# A nanobody against the strands of small nuclear ribonucleoprotein G

The surface this nanobody covers on probable small nuclear ribonucleoprotein G, from Arabidopsis thaliana, is built mainly of β-strands and their connecting loops. It mixes hydrophobic side chains with polar and charged ones. All structures and outcomes described here are computed, and none is measured.

Target sequence: MSRSGQPPDLKKYMDKKLQIKLNANRMVTGTLRGFDQFMNLVVDNTVEVNGNDKTDIGMVVIRGNSIVTVEALEPVGRSS

Starting nanobody: QVQLQESGGGLVQPGGSLRLSCAASGFTISDYIVGWFRQAPGKEREFVAASIVRTGLTNYADSVKGRFTISTDNAKNTVYLQMNSLNSGDTAVYYCAALSEEDADIIRESDFKYWGQGTQVTVSS

Here is the predicted structure of the unmutated complex.
Amino acid sequence: MSRSGQPPDLKKYMDKKLQIKLNANRMVTGTLRGFDQFMNLVVDNTVEVNGNDKTDIGMVVIRGNSIVTVEALEPVGRSS
Amino acid sequence: QVQLQESGGGLVQPGGSLRLSCAASGFTISDYIVGWFRQAPGKEREFVAASIVRTGLTNYADSVKGRFTISTDNAKNTVYLQMNSLNSGDTAVYYCAALSEEDADIIRESDFKYWGQGTQVTVSS
């Protein structure tokens, strides 16, 4: 059994501010600085949102297996 | 038991280069995220560089971007930090640290579990 569709094309999101939803309804925003084929992300100027609390956490790595959605907060090229 | 051992520190002139090594034992480095951190006297420890070893994804602090390069030799179970164009602001004790890829979903300095003893880098003219 094969997966349908392709992974998102993260190249168009490089250096763009993103909203990233994680497991357990956690969310971060930050600027994409790198990624790999497993959707592990390098994110800078990252703000972690936990309920009403917002915490600046700087440059972080976000594990692809924890990501639910990735959404651009700035205009990007064609989506994939 | 997981152990990390840094080496390659020393005294270097401004503009010079050093390569630090972080040799791992007790685990396979390619299953880990490895980071380099540094601490100057009287300052808090700061992030320098990190890599997801299995995938090669790297990130660097802005202050070292373009001058430092992280790399890996899986056969030697060792991660390197090539430091070029060194200046006095790079003087610090450098630590390597490791975290299993499965241990956290957002990875920051406080999430690294295993730490080496550090190696001193001194840049002086």

Numbering is sequential along each chain and follows no antibody scheme. At the start, the binder's CDR2 loop lies over the target stretch from G34 to V42. CDR3 forms backbone hydrogen bonds with target V61 and R63, and salt bridges with target R26 and E48. Each variant is made from, and compared with, the best design so far, called the working design.

## CDR2 and the surface around target V42

The first variant combines L57D in CDR2 with R108S in CDR3 and is a far poorer predicted binder. Originally, L57 rests on target G34, F35, D36, N40 and V42, while R108 pairs with target E48 and touches I57. The variant cannot be placed reliably, so its contacts are unknown. An acid beside target D36 and the loss of a salt bridge are both plausible costs.

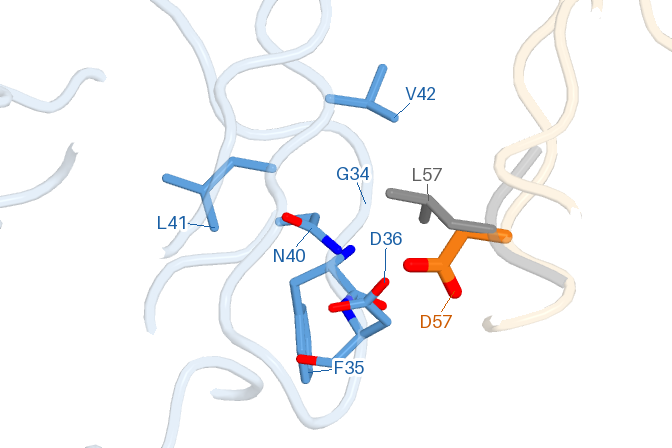
L57D near target D36, N40 and V42, with the variant laid onto the earlier pose, the old side chain gray, the new one orange and target residues blue. In every panel, a dashed line is a polar contact in that particular model; only those that persist from model to model count as bonds in the text.

T55S, in CDR2, is predicted to be neutral and is not adopted. Serine, like threonine, hydrogen-bonds to target D36 and lies against D36 and F38, suggesting that threonine's methyl group adds little.

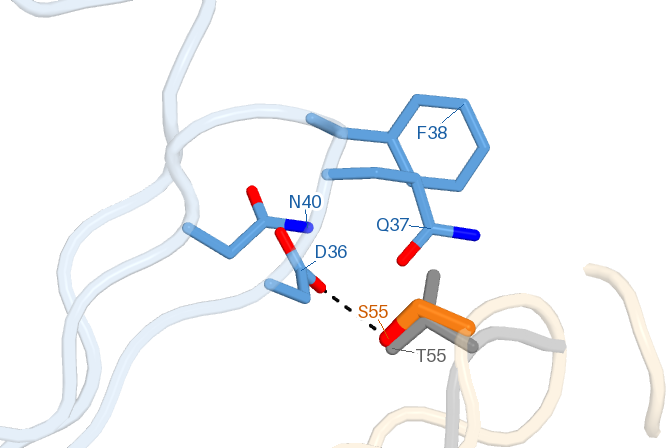
T55S beside target D36, Q37, F38 and N40.

With N59M in CDR2 and A104K in CDR3, the modelled interface improves. Binder M59 keeps asparagine's contacts with target V42 and M59 and also reaches V61, a hydrophobic patch that plausibly suits a long nonpolar side chain. Position 104 only grazes target R63, before and after. Elsewhere, binder I106 gains target I62, while binder I107 loses its packing against V61. Both mutations enter the working design, their separate shares unknown.

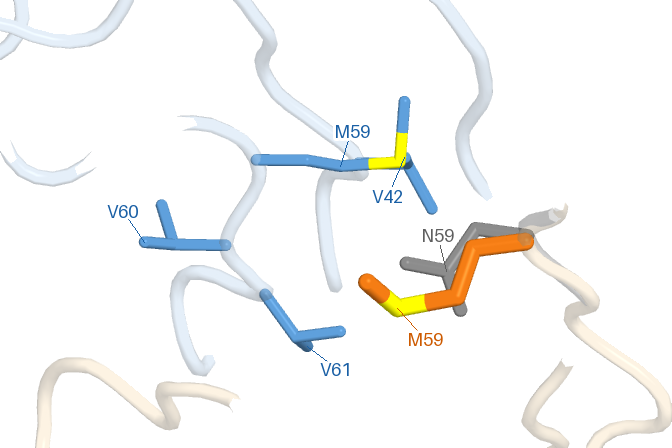
Binder N59M beside target V42, M59, V60 and V61.

L57V together with S100R in CDR3 is predicted to be severely damaging. Leucine touches target F35, N40 and V42, whereas the shorter valine meets only D36, and binder T55 loses its hydrogen bond to D36. Neither residue at position 100 makes a lasting target contact. A poorly seated CDR2 is a reasonable explanation, though S100R may act indirectly.

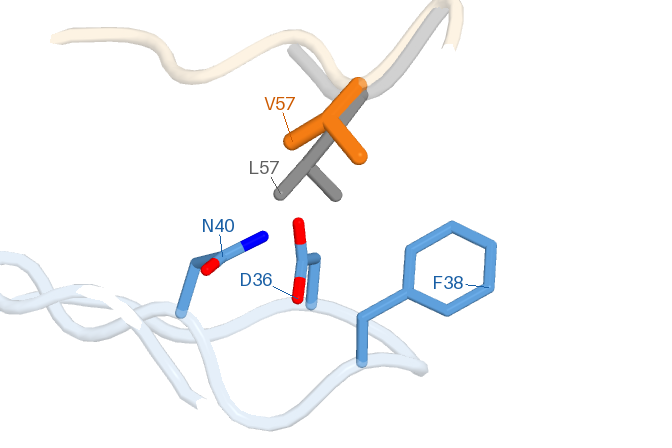
L57V near target D36, F38 and N40, with the old binder laid onto the new pose.

## Around target V61 and R63

When CDR3 receives D105E and I106L, the modelled interaction gets much weaker. E105 retains the salt bridge to target R26 and the backbone bond to R63, but gives up aspartate's hydrogen bond to S66 and its close fit against R26. L106 holds target V60 and I62 but loses L22. Charge and hydrophobicity are preserved, so side-chain length or branching probably matters at one or both positions.

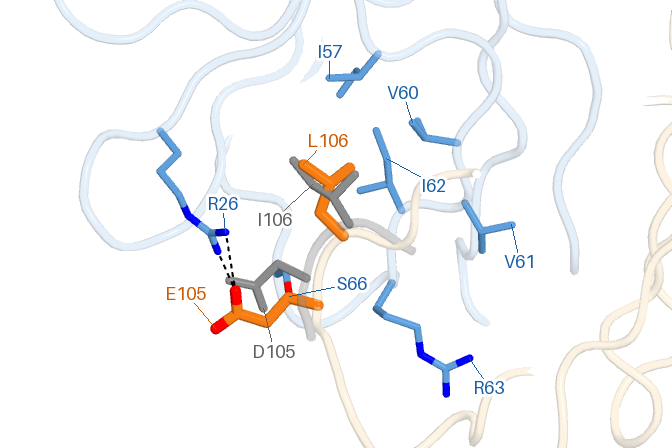
D105E and I106L among target R26, V60, I62, R63 and S66.

Pairing T55S with E101L in CDR3 is predicted to be beneficial. S55 keeps the contacts with target D36 and F38. E101 has no stable contact in the working design, whereas L101 makes a backbone hydrogen bond to target R63. Binder I33 also gains target V61, although binder I106 and I107 lose contact with I62 and R63, respectively. Since T55S alone was neutral earlier, E101L is the likelier cause, perhaps by changing how the loop settles. Both are carried forward.

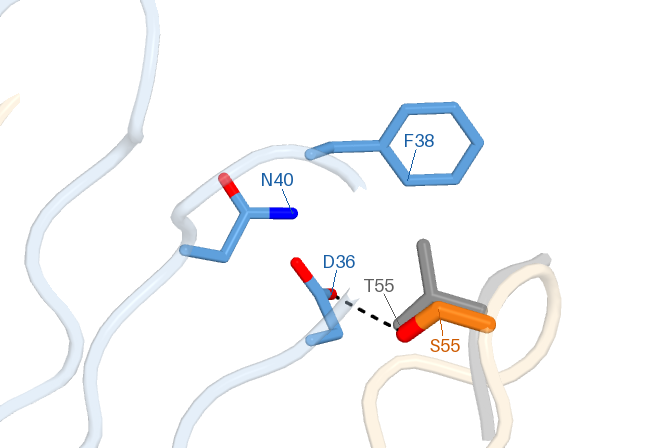
T55S with target D36, F38 and N40.

The next variant carries I33T in CDR1 and L101A, and its modelled interface deteriorates sharply. T33 lacks isoleucine's contact with target V61, and A101 lacks the backbone bond to target R63. Alanine offers the same backbone atoms as leucine, so the larger side chains at one or both sites may help position CDR3.

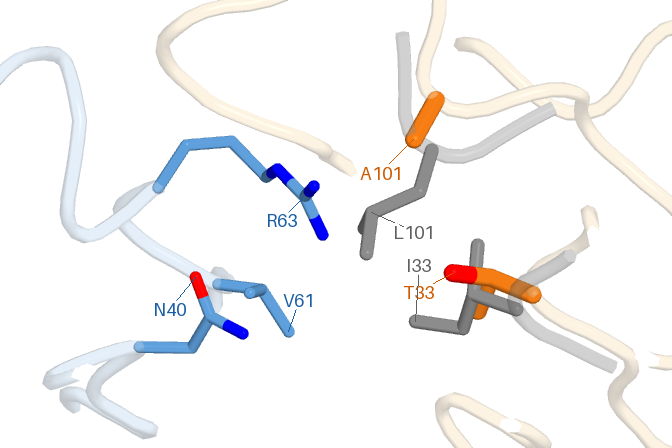
I33T and L101A near target N40, V61 and R63.

Binder M59V with K104D gives a far poorer predicted binder. Valine still touches target V42 and M59 but falls short of V61. Aspartate, like lysine, only brushes target R63. These small contact changes do not readily explain so large an effect, and this variant alone cannot separate the shorter side chain from the charge reversal.

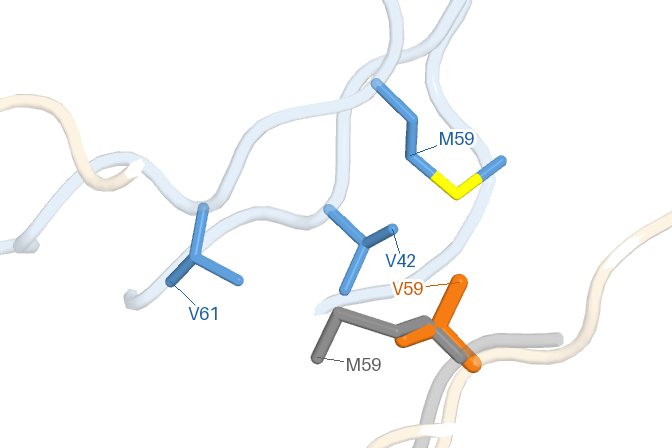
Binder M59V against target V42, M59 and V61.

I107V and R108S, neighbours in CDR3, are together predicted to be deleterious. V107 preserves the backbone bond with target V61. S108 exchanges arginine's salt bridge to target E48 and its contact with I57 for glancing approaches to target I57, M59 and V60. The missing charge pair is the most evident candidate for the loss.

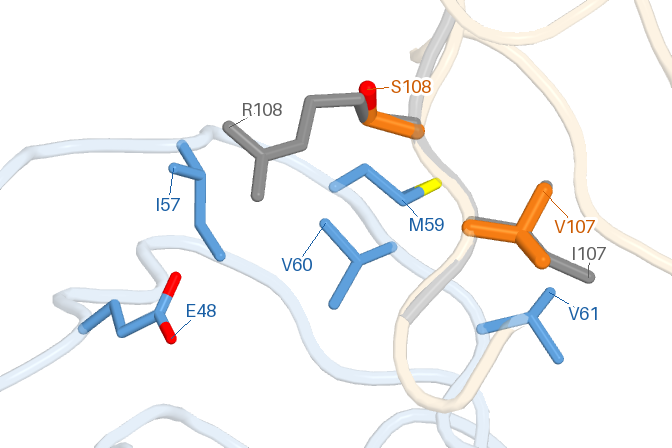
I107V and R108S near target E48, I57, M59, V60 and V61.

With I52Y in CDR2 and E102W in CDR3, the modelled interaction gets weaker. I52 sits against target N40, while tyrosine only skims D36, F38 and N40. Position 102 remains at the fringe of target R63. Neither aromatic ring appears to find a surface that rewards its size.

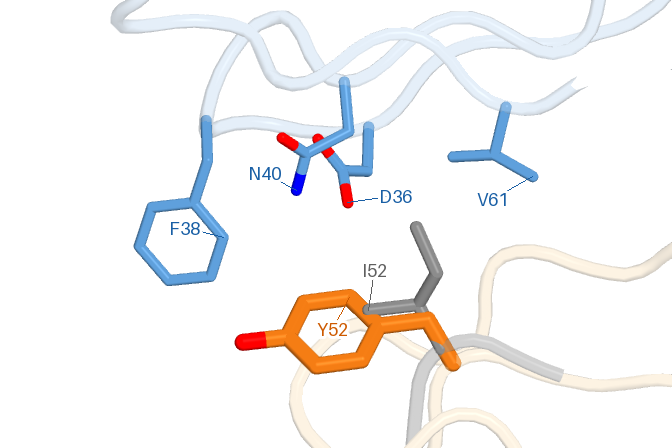
I52Y near target D36, F38, N40 and V61.

Binder M59V on its own is predicted to be tolerated, with no clear change, and the working design keeps methionine. Valine again retains target V42 and M59 and loses V61, while binder D105 gains a salt bridge to target R63. The earlier large loss therefore points to K104D, alone or in combination with valine, although the faint contact at 104 does not show why.

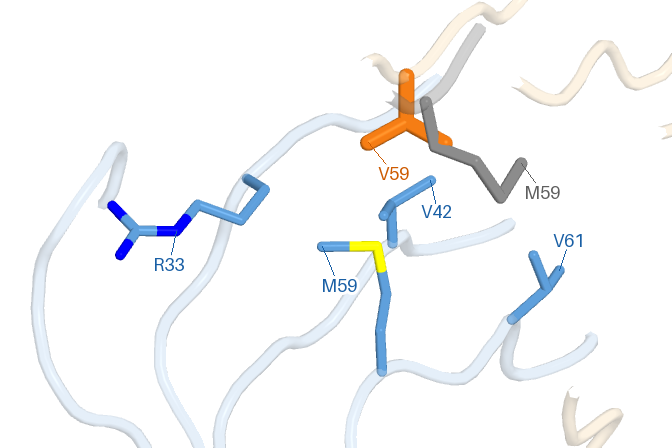
Binder M59V with target R33, V42, M59 and V61.

I107F yields a poorer predicted binder. Phenylalanine keeps the backbone bond to target V61 and adds packing against V61 and R63, so the contacts do not account for the result. The ring may fit awkwardly where the two backbones pair. Additional contact need not mean a better design.

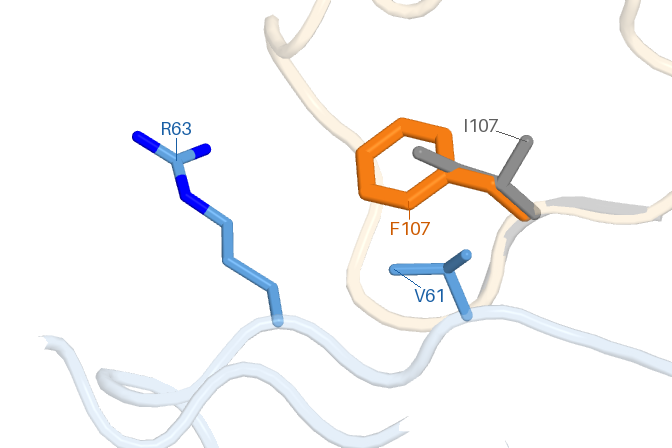
I107F beside target V61 and R63.

## The polar site at target R26 and S66

D105W is predicted to be strongly deleterious. Tryptophan spreads over target N23, A24, R26 and S66 and keeps the backbone bond to R63. It forfeits aspartate's salt bridge to R26 and hydrogen bond to S66, and broader coverage apparently cannot replace these polar interactions.

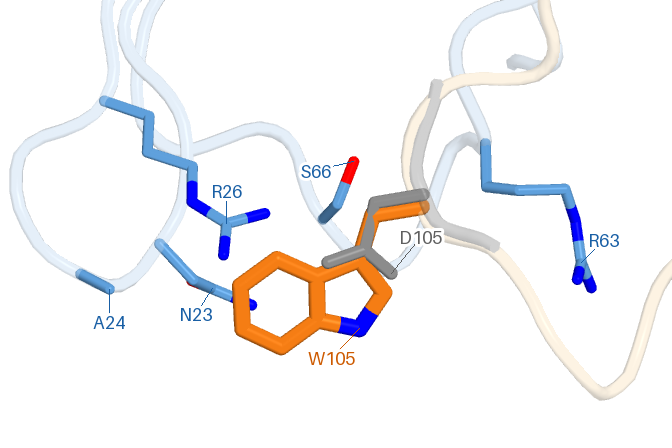
D105W among target N23, A24, R26, R63 and S66.

With D105Q and I106F, the modelled interface deteriorates greatly. Glutamine hydrogen-bonds to target R26 and the backbone of N23, but lacks the salt bridge and the S66 hydrogen bond. F106 keeps target L22 and trades V60 for R26, I57 and I62. Binder R108 also loses its salt bridge to target E48, and binder I33 leaves V61, suggesting a disturbance that spreads beyond the mutated pair.

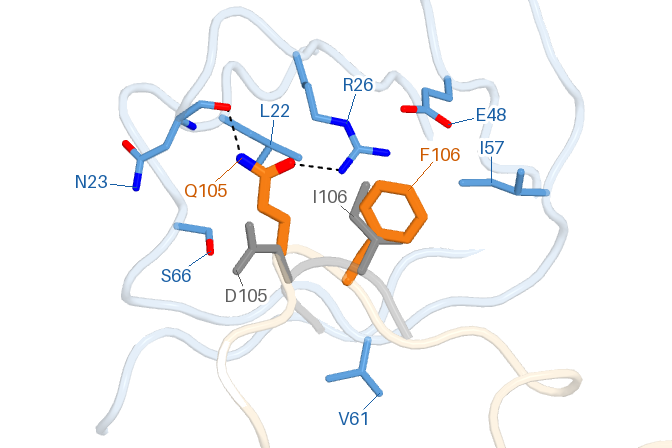
D105Q and I106F near target L22, N23, R26, E48, I57 and S66.

## The strand face at target M59 and V42

E109N, in CDR3, is predicted to be advantageous and joins the working design. Glutamate has no persistent target contact, and asparagine comes only lightly against target M59. Removing a negative charge may help the loop or the overall electrostatics, but the contacts leave the reason open.

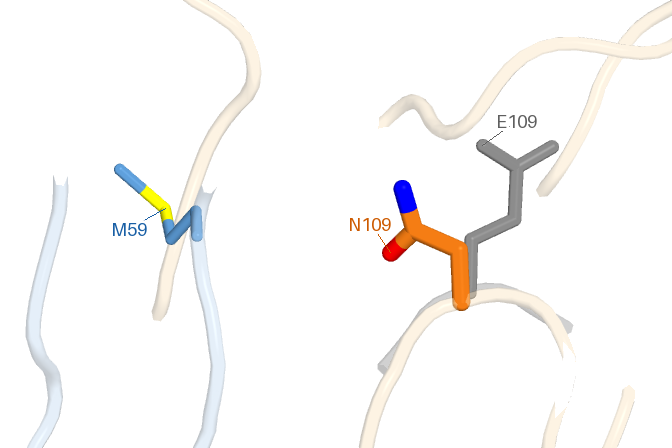
E109N near target M59.

Combining L57F with I107L makes the modelled interaction much weaker. F57 retains target G34 and V42 but loses leucine's contacts with F35, D36 and N40. L107 engages target V61 as isoleucine does. Binder I52 and L101 also lose their packing against target N40 and R63, respectively. A poor fit of the ring at 57 seems likely, though I107L cannot be excluded.

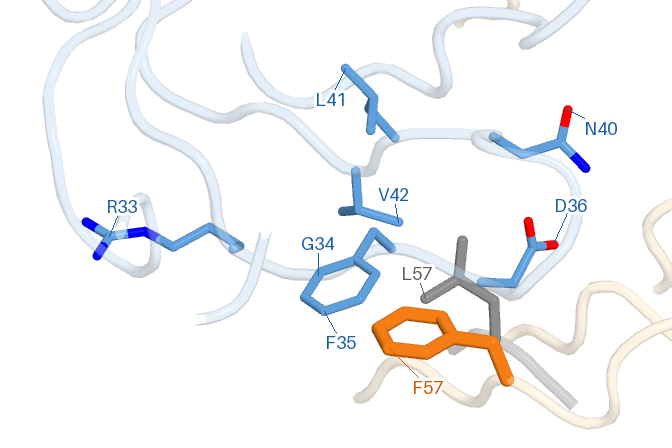
L57F over target G34, F35, D36, N40 and V42.

## The interface as a whole

The best design carries T55S, N59M, E101L, A104K and E109N. It is a far better predicted binder than the starting nanobody, and its interface is modelled with confidence.

Final sequence: QVQLQESGGGLVQPGGSLRLSCAASGFTISDYIVGWFRQAPGKEREFVAASIVRSGLTMYADSVKGRFTISTDNAKNTVYLQMNSLNSGDTAVYYCAALSLEDKDIIRNSDFKYWGQGTQVTVSS

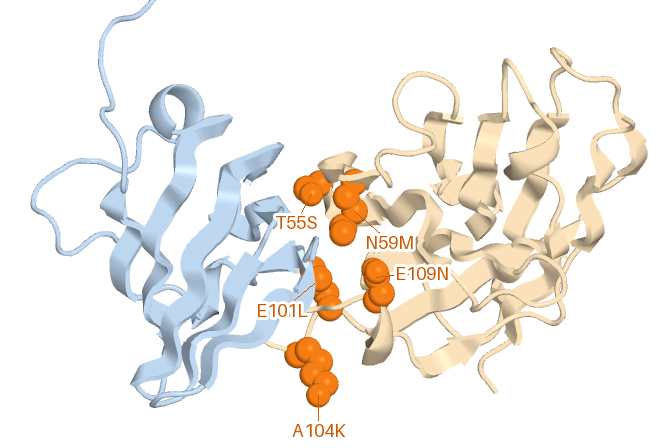
The final complex, with the target pale blue, the binder pale orange and side chains that differ from the start as orange spheres.

In CDR2, the predictions favor leucine at 57 over the target's G34 to V42 stretch, isoleucine at 52 against target N40, and a small hydroxyl residue at 55 for target D36. Position 59 accepts a nonpolar side chain, methionine or valine, against target V42 and M59.

In CDR3, they favor a backbone bonded to target V61 and R63, with aspartate at 105 for target R26 and S66 and arginine at 108 for target E48. Between these charges, isoleucines at 106 and 107 cover target L22, V60 and V61. The favored design also has isoleucine at 33 in CDR1, leucine at 101, lysine at 104 and asparagine at 109, whose roles are less certain.

The predictions argue against replacing binder D105, placing an acid at 104 or putting phenylalanine at 107. On the weaker evidence of paired mutations, they also discourage altering binder L57 or I106, removing the charge at 108, and adding aromatic bulk at 52 or 102. This surface appears to reward well-fitted aliphatic side chains and precisely placed charges more than sheer size.